# Designing a Minibinder for a Bacillaceae Glyoxalase-Family Protein

The surface this binder covers is a largely hydrophobic stretch of β-strands with adjoining loops. It belongs to the target, a Bacillaceae protein of the glyoxalase/bleomycin resistance protein/dioxygenase superfamily. All structures and outcomes here are computed predictions, untested by experiment.

Target sequence: MNHGLFSGFGIFIPVKNLSEATKWYSDVLGFAIIRNGEPFANVMKMGDGTVVFCLLKVDEIEPSPFPKNDYGVDHYYNFRTTEIRKLHQHYLEKGANVSEIDDFDGISGFEFSDPCGNRFCVVE

Starting binder, 87 residues: SPYEGLTVDEAASLILALAEIYVGTDSEEIKNELSKVIQEIIPYFENVEELYNAILSKAPPELREKVKENLDPIRARAIINEFLEML

The predicted pose of the binder on its target:
């Protein structure tokens, strides 16, 4: 039996205002703080903590341009859910910058940005 | 532990001395070892903010901004290392 050798995954997310971003990621995405590193960085987990996010305070953020392509992809990160309509409605109610839900060959998805312009996609 | 029993004042003096070495070296290996030592000291204190303030108050008044500038990268690297260890 083949067995994956990786045991974890983490993402640095640049943010301009650490405390405001941390609250946003908590209130909108439901992440939990697992290490408070104010004013430099806060470590947050998604769900059970298999994926960990480090919100990293930076002075300047240039929106991260994804290379041009014919596929319509403009982001690096994707979230999987079984409740896409519920999440979409929740993000709308929280005032997040979200696209409409689109279907592509049996996969439903929408895109959103955090307040600093970091881009993500949610798929079902 | 070699850090058991340190007062806030003693830890602040030690961390201030380590921070001066950290800023003065070009060696990434030495920087990582100094960050590791500082990270080992911090958990013995319940009030990390008190410890940070003690470090700043022990720095000569005319040099406090420079000391803060020197400590900030070390504190930031410590948080980043903790994140990587949590993966």
């Amino acid at each position: 039996m083949n067995h994956g050798l990786f045991s974890g995954f983490g993402i640095f997310i640049p943010v301009k205002n650490l405390s405001e971003a941390t609250k946003w990621y908590s209130d909108v995405l439901g992440f939990a703080i697992i290490r408070n590193g104010e004013p430099f960085a806060n470590v947050m987990k998604m769900g059970d903590g298999t994926v960990v996010f480090c919100l990293l305070k930076v002075d300047e953020i240039e929106p991260s341009p994804f290379p041009k392509n014919d596929y319509g992809v403009d982001h690096y990160y994707n979230f999987r859910t079984t409740e896409i309509r519920k999440l979409h409605q929740h993000y709308l109610e929280k005032g997040a910058n979200v696209s409409e839900i689109d279907d592509f060959d049996g996969i439903s998805g929408f895109e959103f940005s955090d307040p600093c312009g970091n881009r993500f996609c949610v798929v079902e | 532990s070699p850090y058991e029993g340190l007062t806030v004042d003693e830890a602040a003096s030690l961390i201030l001395a380590l921070a001066e070495i950290y800023v003065g070296t070009d060696s990434e290996e030495i920087k990582n070892e100094l960050s590791k030592v500082i990270q080992e000291i911090i958990p013995y204190f319940e009030n990390v903010e008190e410890l940070y303030n003690a470090i700043l108050s022990k720095a000569p008044p005319e040099l406090r901004e420079k000391v803060k500038e020197n400590l900030d990268p070390i504190r930031a690297r410590a948080i980043i290392n903790e994140f990587l260890e949590m993966l």

The starting binder meets the target through its fourth helix and tail. Each step makes replacements in the parent, the best binder so far.

## Step 1

What verdict would you give Asp72Glu with Ile79Val?

Neutral; predicted binding is about flat, and the parent stays. In the fourth helix, the longer Glu72 still rests on target Phe40, and the smaller Val79 still meets target Gly37 and Ala41. Both replacements conserve their chemistry, which may explain the tolerance.

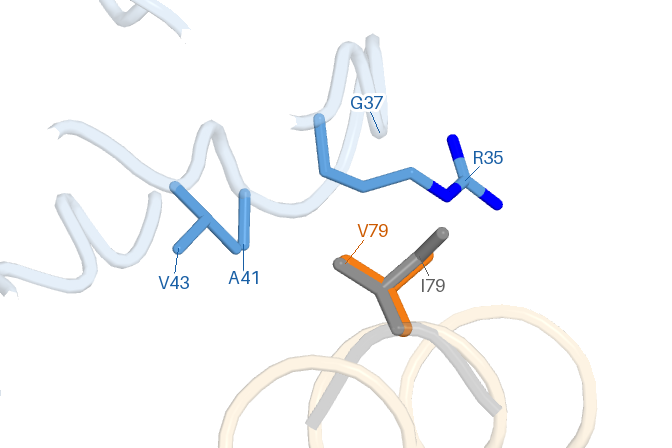
Ile79Val, with the old side chain gray, the new one orange, and target Arg35, Gly37, Ala41 and Val43 blue. Here and below, any dashes link polar atoms that lie close in one sampled model; a bond that most other predictions lack is treated as absent in the text.

## Step 2

Good or bad for binding: Glu82His with Leu87Val?

Bad, by prediction. The parent's Glu82 forms a salt bridge with target Arg35, and its terminal Leu87 lies against target Phe9, Gly10 and Val52. The variant cannot be placed reliably, but histidine lacks the negative charge and valine has less reach, so either could be responsible.

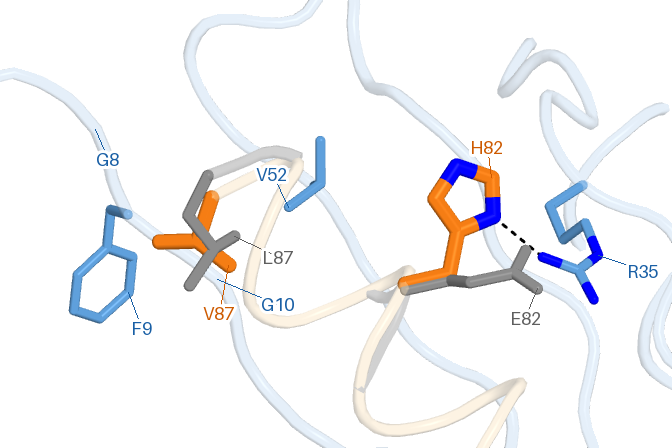
Leu87Val and Glu82His near target Phe9, Gly10, Arg35 and Val52.

## Step 3

If the parent acquires Ile80Tyr and Glu82Asp, which way would binding move?

Sharply downward, the prediction says. Binder Ile80 normally touches target Phe12 and Leu56; the new contacts are uncertain. Tyrosine may crowd that nonpolar patch, while aspartate keeps its charge but may fall short of target Arg35.

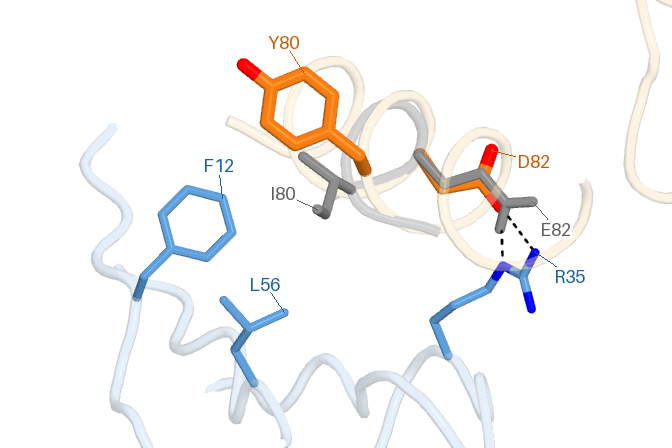
Ile80Tyr and Glu82Asp with target Phe12, Arg35 and Leu56.

## Step 4

How would you judge Phe83Trp with Met86Trp?

Very unfavourable; modelled binding drops steeply. The parent's Phe83 nestles against target Gly10, Ile11, Phe12, Val43, Val52, Phe53 and Cys54, while its Met86 meets target Ile34, Arg35 and Val43. No dependable arrangement emerges for the variant, perhaps because bulky indole rings a helical turn apart cannot fit against these strands.

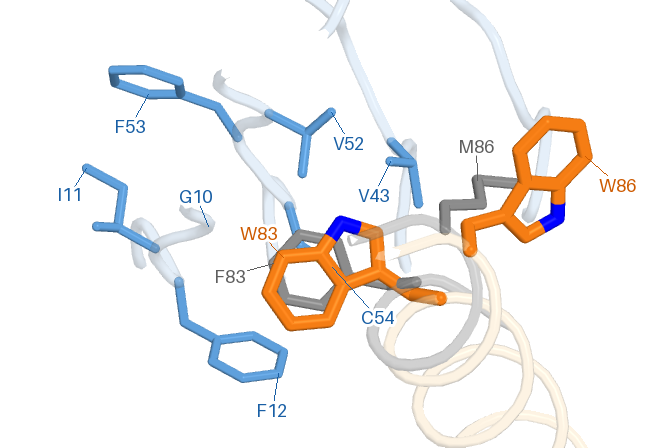
Phe83Trp and Met86Trp beside target Gly10, Phe12, Val43, Val52 and Cys54.

## Step 5

Is Glu82Arg with Phe83Val good or bad for binding?

Very bad, as computed, and the variant's placement is unresolved. Arginine puts a positive charge where the parent pairs with target Arg35, inviting repulsion. Valine probably covers less of the strands than the phenylalanine ring does.

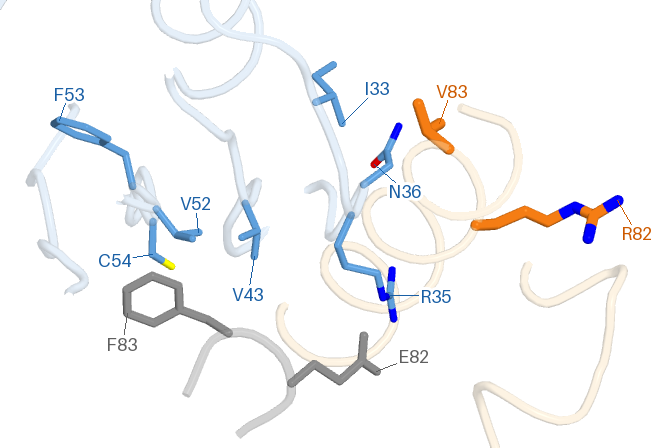
Phe83Val and Glu82Arg, laid onto the parent's pose, near target Arg35, Val43, Val52 and Cys54.

## Step 6

Suppose the parent takes on Thr25Ser and Glu46Asp: where does binding go?

Upward, in the prediction, and this variant becomes the parent. Binder position 25 lies in the first helix and 46 in a loop. Neither holds a steady contact with the target before or after, so contacts do not explain the gain.

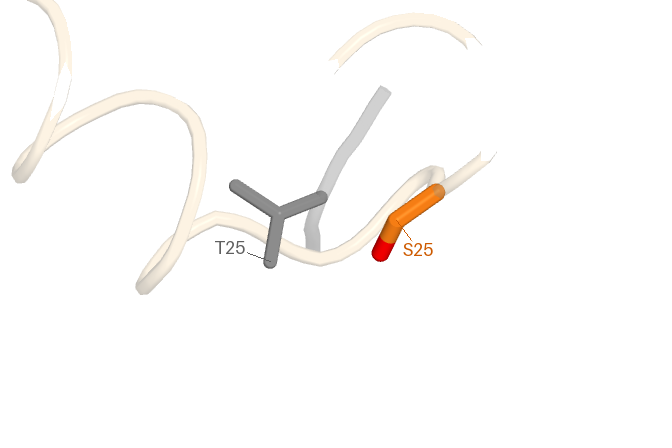
Thr25Ser, with the old binder laid onto the new pose and no target residue close enough to draw.

## Step 7

What is your verdict on Phe83Trp with Leu87Gln?

Strongly unfavourable; predicted binding falls far, leaving no trustworthy pose. Tryptophan again enlarges the ring facing the strands, and glutamine brings a polar amide to where leucine meets target Phe9 and Val52. Either could spoil the hydrophobic fit.

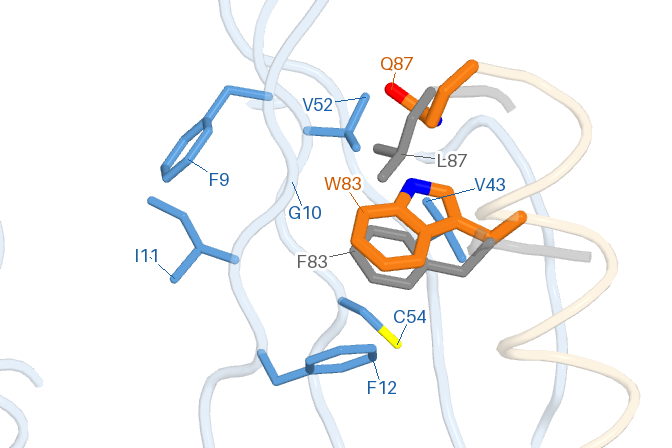
Phe83Trp and Leu87Gln with target Phe9, Phe12, Val43 and Val52.

## Step 8

Good or bad: Ala76Val with Leu84His?

Bad for modelled binding. In the parent's fourth helix, Ala76 touches target Phe40 and Leu84 lies by target Phe12. The new contacts are unclear, though branched valine suits a helix less well than alanine, and histidine is more polar than leucine.

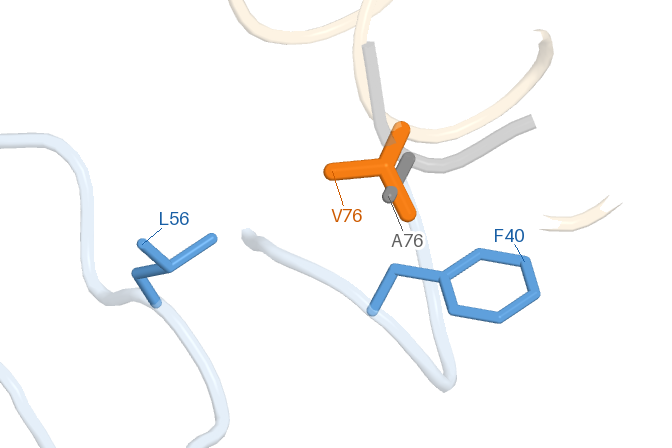
Ala76Val near target Phe40 and Leu56.

## Step 9

With Glu82Asp and Phe83Met, which direction would binding take?

Far downward, by computation, with no reliable placement. Aspartate shortens the reach toward target Arg35. Methionine is hydrophobic, but its flexible chain may be a poor substitute for a flat ring on the strands.

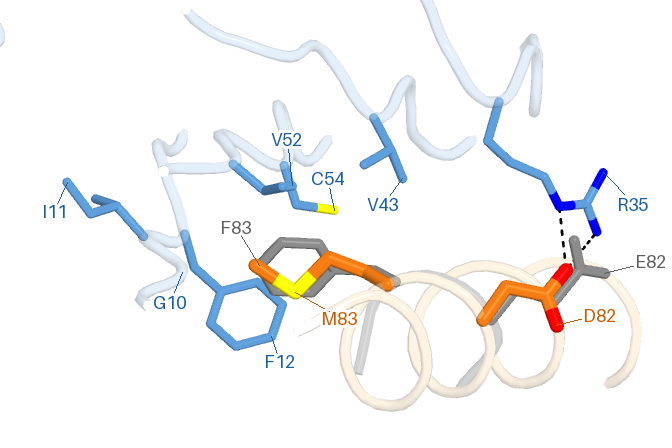
Phe83Met and Glu82Asp beside target Phe12, Arg35, Val43 and Cys54.

## Step 10

What verdict suits Phe83Leu with Leu84Lys?

Very unfavourable; expected binding is much weaker. The variant's position is uncertain, but leucine removes the ring from the strands and lysine introduces charge near the nonpolar target Phe12. Their effects cannot be separated here.

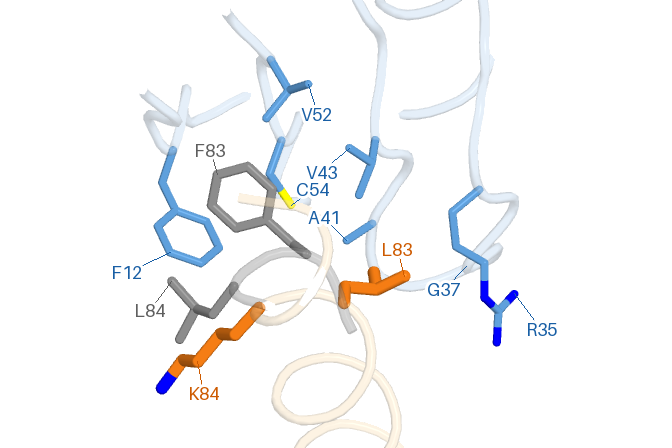
Phe83Leu and Leu84Lys near target Phe12, Val43, Val52 and Cys54.

## Step 11

Would Ile79Trp with Leu84Pro be good or bad?

Very bad for predicted binding, and no convincing pose results. Tryptophan may be too large where binder Ile79 meets target Gly37 and Ala41. Proline, which lacks a backbone amide hydrogen, may distort the binder's helix near target Phe12.

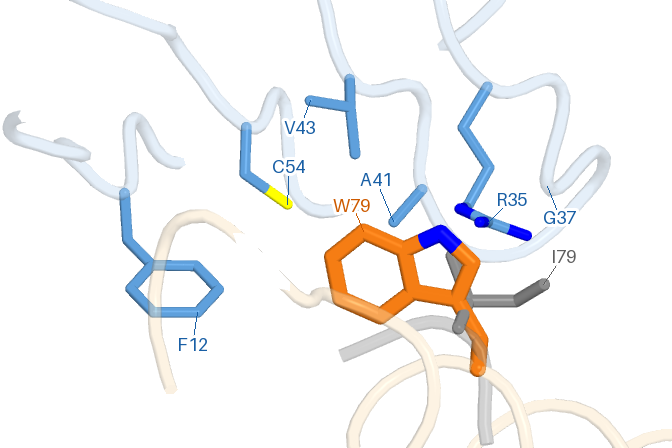
Ile79Trp among target Phe12, Arg35, Gly37 and Ala41.

## Step 12

If the parent acquires Asp26Gly and Arg75Met, which way would binding move?

Sharply upward, as modelled, and this variant becomes the parent. Binder loop position 26 has no steady target contact in either form. Met75 rests on target Phe40 as arginine does, and an uncharged chain may suit that ring better.

Elsewhere, binder Ile42 and Phe45 gain backbone hydrogen bonds to target Arg35, and binder Val48 now meets target Gly37. The wider interface plausibly helps, though neither replacement can be credited alone.

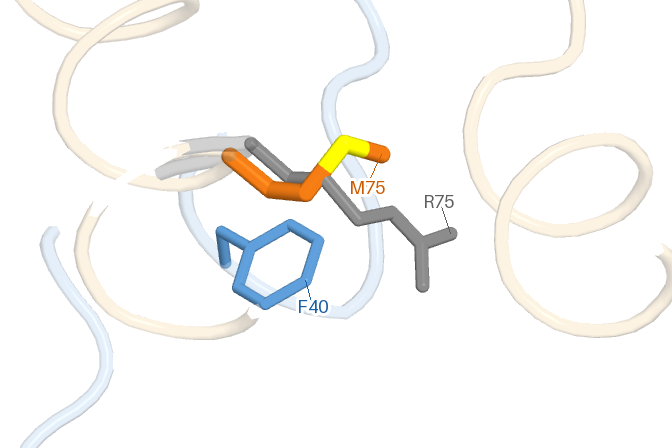
Arg75Met beside target Phe40.

## Step 13

How would you rate Ile42Ser with Phe83Ala?

Unfavourable; computed binding goes down. Ser42, in the binder's second helix, keeps the backbone hydrogen bond to target Arg35. Ala83 still touches target Val43 and Cys54 but gives up Gly10, Phe12, Val52 and Phe53, the likelier source of the loss.

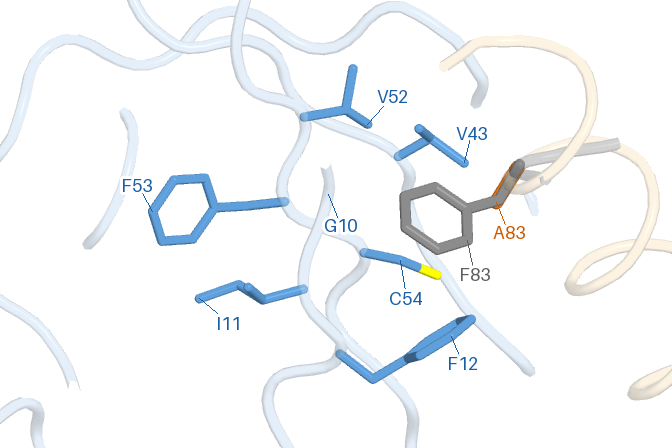
Phe83Ala with target Gly10, Phe12, Val43, Val52, Phe53 and Cys54.

## Step 14

Good or bad for binding: Asp46Ala with Phe83Leu?

Very bad, by prediction. Binder position 46 only grazes target Arg35 and Asn36 either way. Leu83 retains target Phe12, Val43 and Cys54 but loses Gly10, Val52 and Phe53, and binder Met86 parts from target Val43. Thinner packing probably matters, though the contacts do not clearly explain why this pair fares worse than the one containing the smaller Ala83.

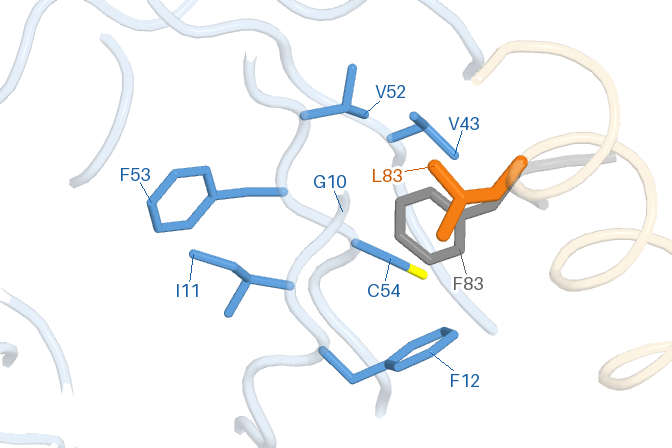
Phe83Leu against target Gly10, Phe12, Val43, Val52, Phe53 and Cys54.

## Step 15

Given Ala76Leu and Leu84Met, where would binding head?

Downward, in the prediction. Binder Leu76 stays on target Phe40, and Met84 settles against target Phe12, which leucine only brushes. Binder Asp46 gains a backbone hydrogen bond to target Arg35, but Phe83 loses target Phe53. The replacements may shift the helix enough to offset the added contacts.

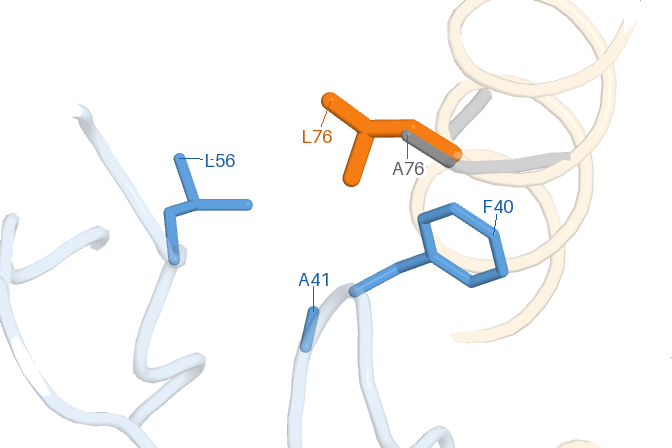
Ala76Leu near target Phe40, Ala41 and Leu56.

## Step 16

What verdict would you give Glu49Asn with Tyr52Ile?

Unfavourable; modelled binding goes down. In the parent's third helix, Glu49 lies against target Glu38 and Pro39, with a backbone-to-backbone hydrogen bond to Glu38; Asn49 scarcely reaches either. Binder Tyr52 covers target Pro39 and Phe40, whereas Ile52 keeps only Phe40. Binder Val48 also loses target Gly37, suggesting a looser hold on this loop.

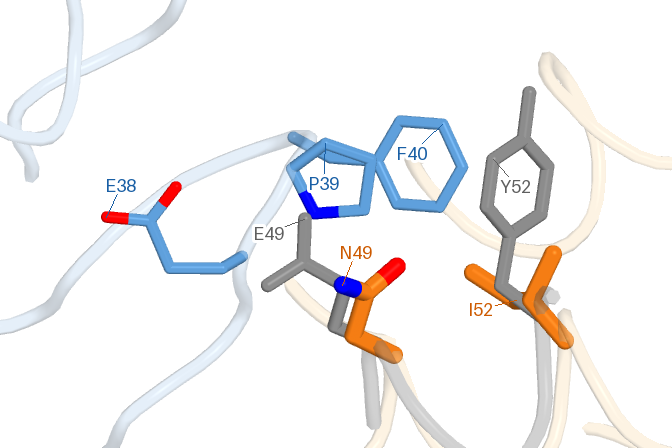
Glu49Asn and Tyr52Ile beside target Glu38, Pro39 and Phe40.

## What the target wants

The best design comes from step 12 and carries Thr25Ser, Asp26Gly, Glu46Asp and Arg75Met. It is predicted to bind far better than the starting binder, with a confidently modelled interface.

Final sequence: SPYEGLTVDEAASLILALAEIYVGSGSEEIKNELSKVIQEIIPYFDNVEELYNAILSKAPPELREKVKENLDPIMARAIINEFLEML

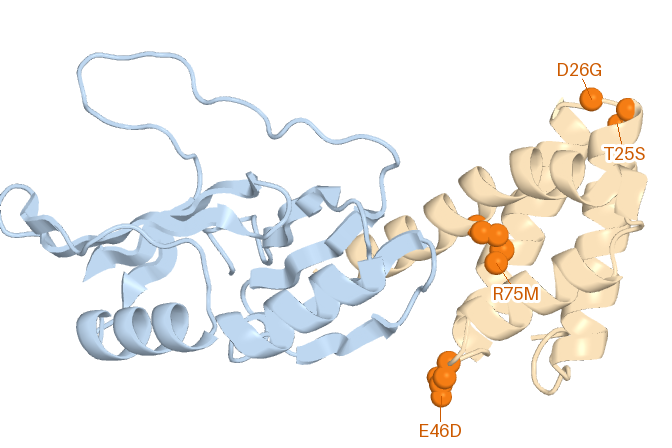
The final complex, with the target pale blue, the binder pale orange, and side chains that differ from the start as orange spheres.

The predictions favor a hydrophobic face against the target's strands, centred on binder Phe83 and flanked by Ile79, Ile80, Met86 and Leu87, with Glu82 pairing with target Arg35. Around target Pro39 and Phe40, they favor the binder's aromatic Tyr52, uncharged Met75 and small Ala76. Backbone hydrogen bonds from binder positions 42, 45 and 49 to target Arg35 and Glu38 extend the interface.

Conservative changes at binder positions 72 and 79 appear tolerated. The predictions discourage replacing Phe83 or Glu82, adding bulky rings at 79, 80 or 86, putting polar residues at 84 or 87 or proline at 84, and shortening 49 and 52. Because every replacement comes paired with another, these single-position preferences remain inferences.